The target is a CopG family transcriptional regulator from a Betaproteobacteria bacterium.

Target sequence: MNIGYVALTIPDDVVTWINGHFREIDRATAIGLLEDAVDEWDKPVEARLLRCLVIGARGDIDRLSDLVEELRIDNEDVILSGEYESRGGDLVKVRDLNEPLGDS

Starting binder, a 76-residue minibinder: DPIRPGETGREYRHRRKRRRRYRWLVRVKKAFLREYIALYQAAVAAGSPREVVEALREAVIRTYNAIQTRLAKLAQ

Computed backbone of the complex, before any changes:
């Protein structure tokens, strides 16, 4: 438990991102998918991973569903999808999602 | 890769997007695998501590297995 600063479920910055980037009809589903991921893990899901899920999904609810399932298999793929891009054939870290998401 | 019998346009686009992402992940992980193999070989040649050599060997195995998992999903 993070004393004083840890959100108990889905962090506010992630919720704000969902409301700004997912279609209205998908927002409740997106929240539910993240809550299921948090509930199903044997250990706390870091905020970084939740940010990677919603960033990597790019507002696509089907892609978010795929990424949540992939978290259970290999969390590296989720991190790659959220923090990295290929630029000119090179893998480049383009975001540090240990930091809270900015304005949505 | 053509649309399948009974597949909706939405399902087709989703499958195509998923396959493109998986191919990208395989390319990335193949690059990681090459680097881990090179690091492992260098550590063996240098007589590095057993713990270092074994950690690199495990990284090679994990990366190879992750590639195989994604290739299997692409074959479906």
């Amino acid at each position: 438990m993070n004393i004083g600063y840890v959100a108990l479920t889905i962090p506010d910055d992630v919720v704000t991102w969902i409301n700004g980037h997912f279609r209205e009809i998908d927002r409740a589903t997106a929240i539910g998918l993240l809550e299921d991921a948090v509930d199903e893990w044997d250990k706390p899901v870091e905020a970084r991973l939740l940010r990677c899920l919603v960033i990597g999904a790019r507002g696509d609810i089907d892609r978010l569903s795929d990424l949540v399932e992939e978290l259970r298999i290999d969390n590296e793929d989720v991190i790659l999808s959220g923090e990295y891009e290929s630029r000119g054939g090179d893998l480049v870290k383009v975001r540090d999602l240990n930091e809270p998401l900015g304005d949505s | 890769d053509p649309i399948r019998p009974g597949e909706t346009g939405r399902e087709y686009r989703h499958r195509r997007k998923r396959r493109r992402r998986y191919r990208w992940l395989v390319r990335v992980k193949k690059a990681f695998l090459r680097e881990y193999i090179a690091l492992y070989q260098a550590a063996v040649a240098a007589g590095s501590p057993r713990e270092v050599v074994e950690a690199l060997r495990e990284a090679v195995i994990r990366t190879y297995n992750a590639i195989q998992t994604r290739l299997a999903k692409l074959a479906q």

Every structure and every change in binding described here was computed, and none was measured.

## Design 1: R70N

R70N was predicted to impair binding. Arg70, on the binder's second helix, had formed a salt bridge with the target's Asp77, and the shorter, neutral asparagine offered only a hydrogen bond there. Elsewhere, the binder's Arg18 lost its salt bridge to the target's Asp66, while its Lys29 and Phe32 lost contact with the target's Glu76. The edit was dropped, and the starting binder remained the reference, the best design so far.

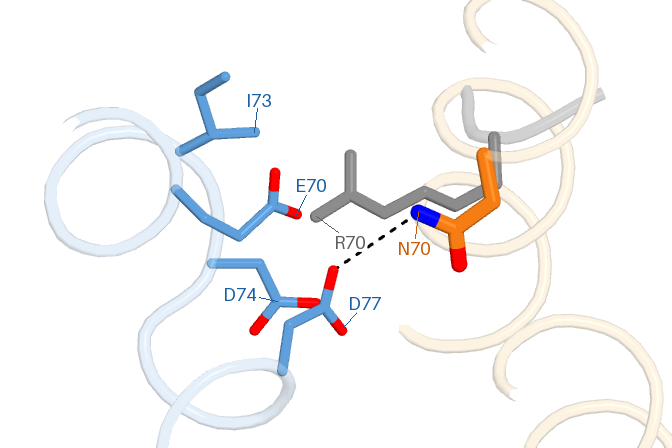
R70N beside the target's Glu70, Ile73, Asp74 and Asp77, with the old side chain in gray, the new one in orange and target residues in blue. The close-ups each come from a single predicted structure, whose polar contacts are dashed; only those that persist from model to model count as bonds in the text.

## Design 2: R21E

With R21E, predicted binding was far weaker. Arg21, on the binder's first helix, had bridged the target's Asp66 and Glu70, despite lying near the like charge of the target's Arg63. The variant could not be placed on the target with confidence. Glutamate probably replaced attraction to those two carboxylates with repulsion.

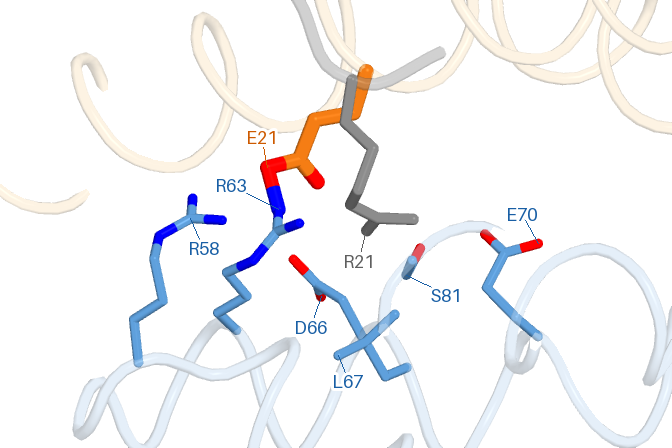
R21E with the target's Arg58, Arg63, Asp66, Leu67, Glu70 and Ser81.

## Design 3: R18H

R18H came out far behind in the prediction. One helical turn before position 21, the binder's Arg18 had also paired with the target's Asp66. Histidine is shorter and mostly uncharged at neutral pH, which may explain why no reliable binding arrangement emerged.

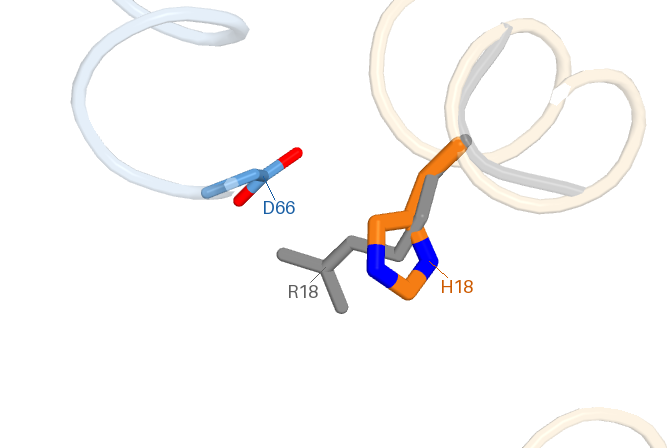
R18H and the target's Asp66.

## Design 4: R70H

R70H left predicted binding about the same. The binder gave up its salt bridge from this position to the target's Asp77, but histidine hydrogen-bonded to the target's Glu70 and Asp77 and rested against its Ile73. These contacts, broader than asparagine's, seemed to make up for the lost charge. The reference kept its arginine.

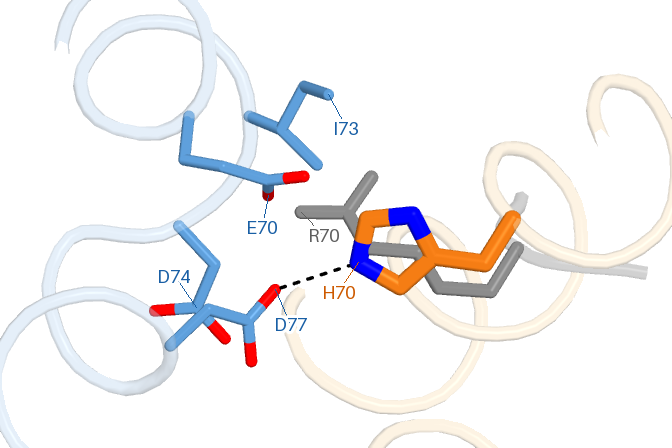
R70H among the target's Glu70, Ile73, Asp74 and Asp77.

## Design 5: W24E

The modelled interface deteriorated sharply with W24E. Trp24, on the binder's first helix, had covered the target's Leu80 and Leu91 and hydrogen-bonded to its Ser86. With glutamate, the binder's position became uncertain. A smaller, charged side chain was presumably a poor cover for two leucines, particularly on an already acidic surface.

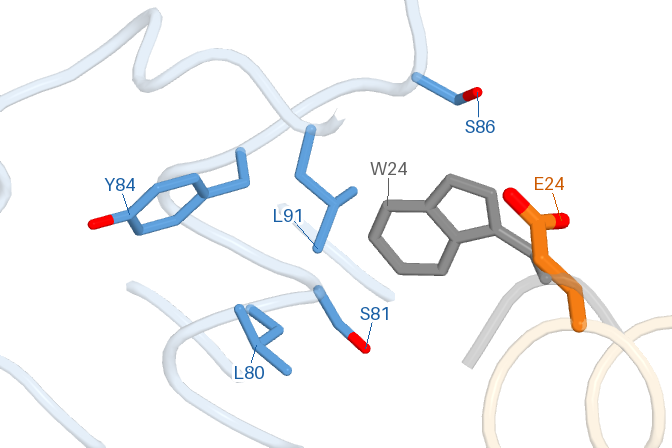
W24E with the target's Leu80, Ser81, Tyr84, Ser86 and Leu91.

## Design 6: K29E

Predicted binding was weaker with K29E. From the binder's first helix, Lys29 had formed salt bridges with the target's Asp74, Glu76 and Asp77. Glutamate made no lasting contact, and the binder settled in a different orientation, as might be expected if the acidic cluster repelled it.

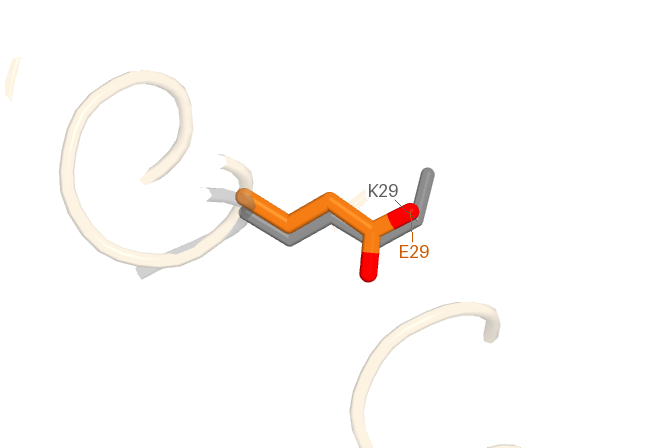
K29E, with the old binder laid onto the new pose and no target residue close enough to be drawn.

## Design 7: R21Q

R21Q was predicted to impair binding severely. Glutamine could not reproduce the salt bridges from the binder's Arg21 to the target's Asp66 and Glu70, and no dependable model of the complex resulted. Since a neutral residue also fared badly, repulsion was unlikely to be the whole story with glutamate. Arginine's charge, its reach, or both appeared to matter.

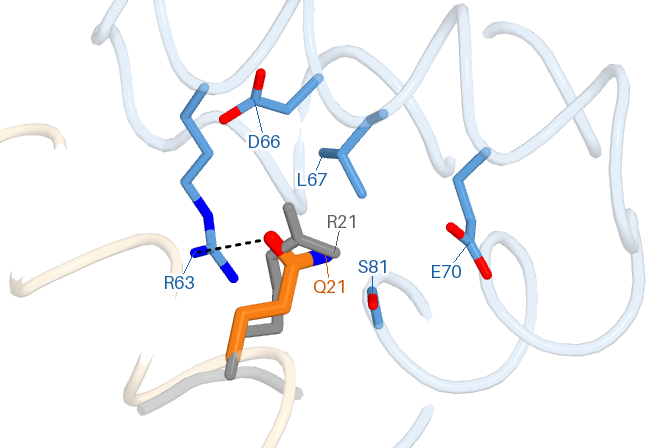
R21Q with the target's Arg63, Asp66, Leu67, Glu70 and Ser81.

## Design 8: R18S

R18S fell far behind the reference in the prediction. The edit removed the arginine that had paired with the target's Asp66 and left the binder's placement unresolved. Serine, like histidine, probably lacked the length and positive charge to hold that aspartate.

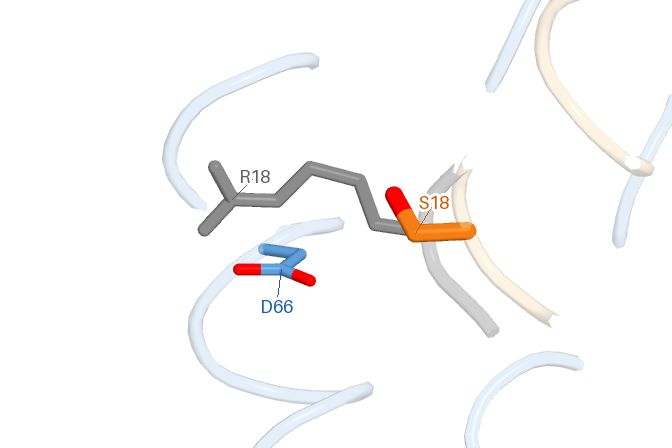
R18S and the target's Asp66.

## Design 9: L25D

With L25D, predicted binding was much weaker. Leu25, on the binder's first helix, had nestled against the target's Asp77 and Leu80, and the variant had no convincing docked arrangement. Aspartate likely cost twice over, removing a nonpolar partner for the leucine and putting one carboxylate beside another.

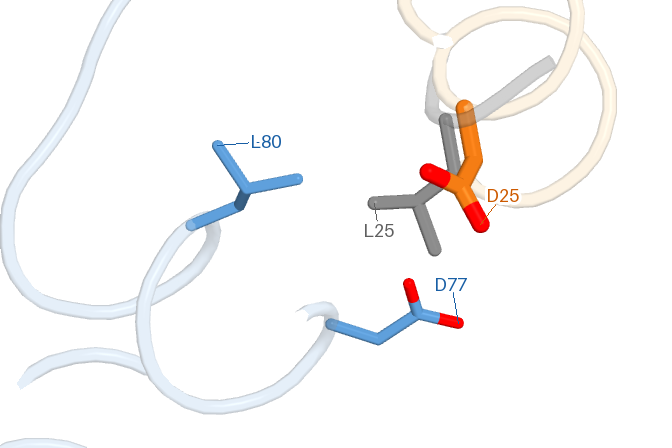
L25D, laid onto the earlier design's pose, with the target's Asp77 and Leu80.

## Design 10: Y36R

The modelled interface improved with Y36R. Tyr36, farther along the binder's first helix, had made no consistent contact with the target, whereas arginine formed a salt bridge with the target's Glu76. Its long, positive side chain apparently put an idle position to work at the edge of the acidic cluster. This design became the reference.

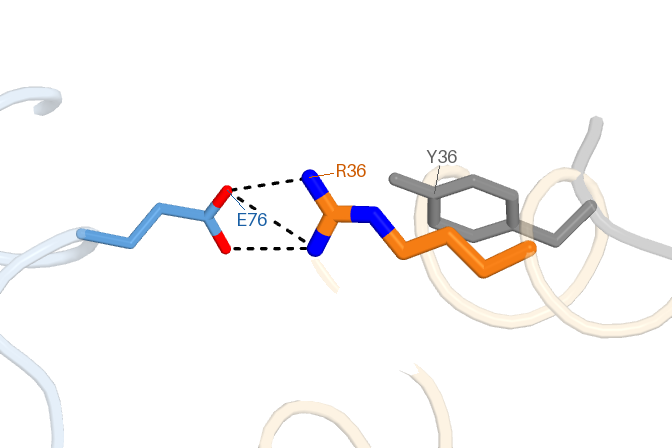
Y36R and the target's Glu76.

## Design 11: R27M

R27M made little difference to predicted binding. At this position on the binder's first helix, arginine and methionine both only grazed the target's Ser86, so the charge probably contributed little. The binder's Ala66 also lost contact with the target's Asp74, without evident cost. The edit was not kept.

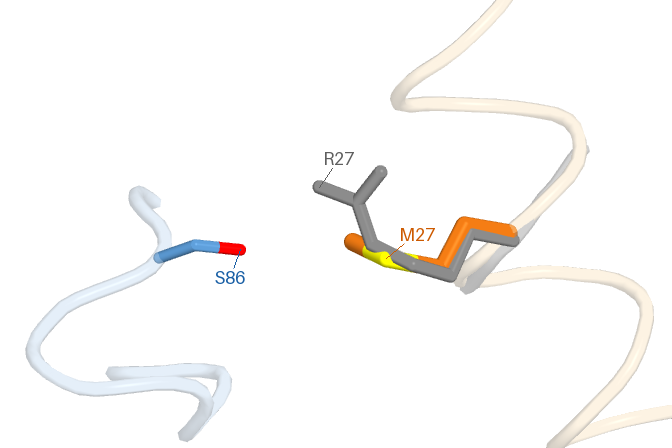
R27M and the target's Ser86.

## Design 12: R10T

R10T came out roughly level with the reference in the prediction. Arg10, near the start of the binder's first helix, had formed a salt bridge with the target's Asp62, and threonine made no persistent contact in its place. A pairing at the end of the interface may be exposed enough to water to add little. The reference was unchanged.

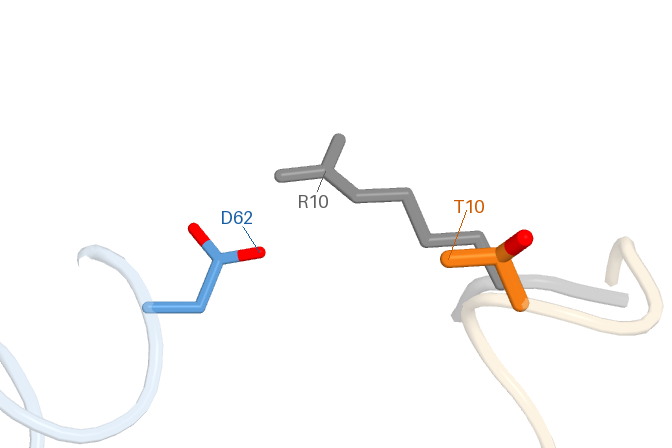
R10T and the target's Asp62.

## Design 13: R70Y

R70Y was predicted to improve binding. In the reference, which now carried Y36R, the binder's Arg70 had lain against the target's Glu70, Ile73 and Asp77, forming salt bridges with both acids. Tyrosine kept the packing against all three and hydrogen-bonded to Asp77. Taken with histidine and asparagine, this suggested that a ring able to cover the target's Ile73 and donate a hydrogen bond could stand in for the charge.

The first helix adjusted too. The binder's His14 and Arg18 gained packing against the target's Asp66, and its Arg21 against the target's Glu70. Meanwhile, the binder's Trp24 and Leu25 lost contact with the target's Leu80, and Trp24 lost its hydrogen bond to the target's Ser86. The benefit may therefore not have been purely local. The design with Y36R + R70Y became the reference.

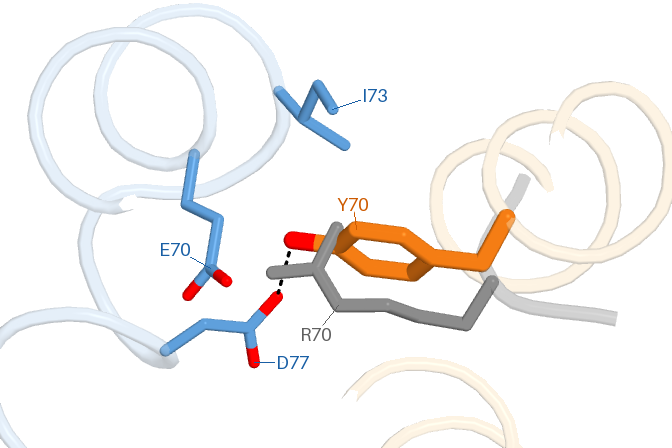
R70Y against the target's Glu70, Ile73 and Asp77.

## Design 14: R36L

With R36L, the modelled interface deteriorated. The salt bridge to the target's Glu76 disappeared, and leucine, like the original tyrosine, found no stable partner. The binder's Lys29 and Phe32 also let go of that glutamate, and Lys29 shifted its packing from the target's Asp77 to Asp74. New contacts from the binder's Arg21 and Trp24, to the target's Ser81 and Leu80 respectively, did not appear to compensate. Arg36 stayed.

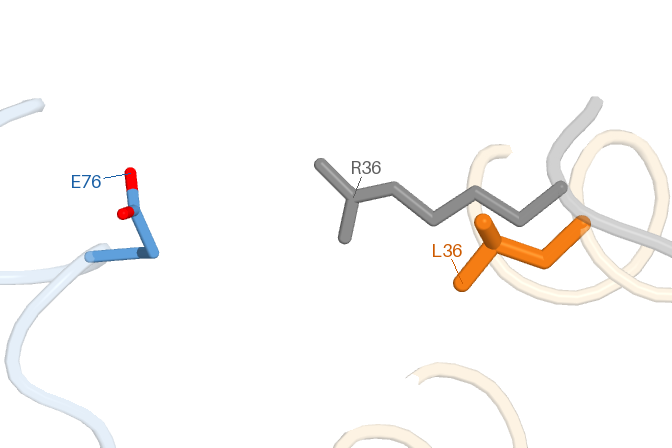
R36L and the target's Glu76.

## Design 15: Y22G

Y22G was predicted to weaken binding greatly. Tyr22, on the binder's first helix, had only brushed the target's Glu70, yet the variant could not be docked with any certainty. So faint a contact did not explain the result. Glycine may instead have destabilized the helix that carried most of the interface.

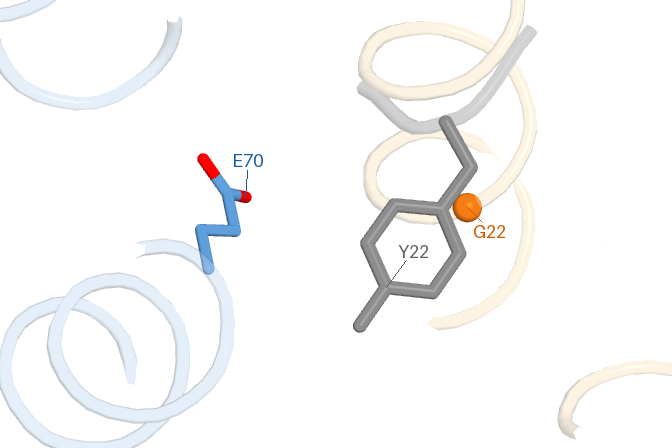
Y22G, laid onto the earlier design's pose, with the target's Glu70.

## Design 16: R18K

Predicted binding was essentially unchanged by R18K. Like the binder's original arginine, lysine lay against the target's Asp66 and formed a salt bridge with it, and it added another to the target's Glu69. Set beside histidine and serine, this suggested that the position needed a long, positive side chain, with either kind serving. The reference kept Arg18.

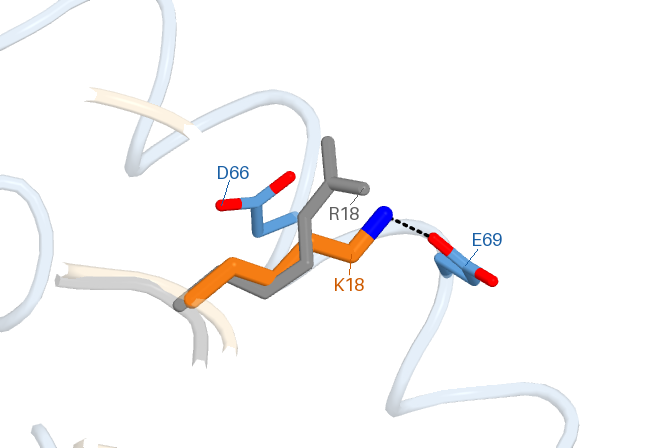
R18K with the target's Asp66 and Glu69.

## What the target wants from a binder

The best design carried Y36R + R70Y. It came out far ahead of the starting binder in the prediction, and its interface was modelled with confidence.

Final sequence: DPIRPGETGREYRHRRKRRRRYRWLVRVKKAFLRERIALYQAAVAAGSPREVVEALREAVIRTYNAIQTYLAKLAQ

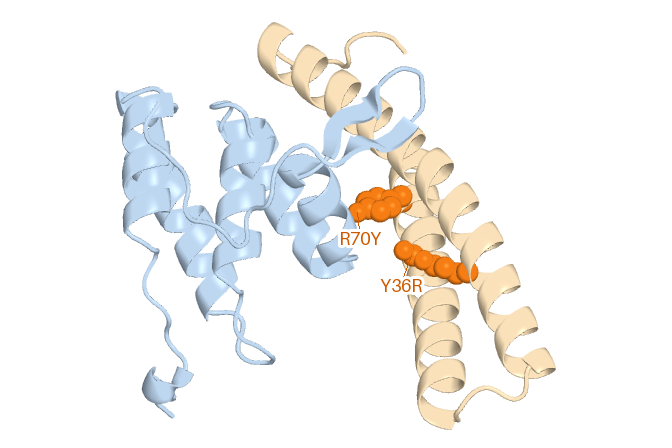
The final complex, with the target in pale blue, the binder in pale orange and the side chains changed by Y36R + R70Y as orange spheres.

The predictions favored long, positive side chains along the binder's first helix, facing the target's acidic surface. That meant arginine or lysine at binder position 18 for the target's Asp66, and arginine at 21 near its Glu70. It also meant lysine at 29 for the target's Asp74, Glu76 and Asp77, and arginine at 36 for its Glu76. Not every charge counted, since the binder's Arg10 and Arg27 could each be replaced with little predicted effect.

Among these charges, the models favored keeping a nonpolar patch: the binder's Trp24 on the target's Leu91, and its Leu25 against the target's Asp77. The binder's Phe32 covered the target's Leu80 and Leu91, though it was never edited. On the second helix, position 70 did best with tyrosine, which combined packing on the target's Ile73 with a hydrogen bond to its Asp77.

The predictions argued against acidic residues at binder positions 21, 24, 25 and 29, and against the neutral replacements tried at 18, 21 and 36. They also disfavored asparagine at 70 and glycine at 22, where even a residue with almost no target contact proved costly to remove.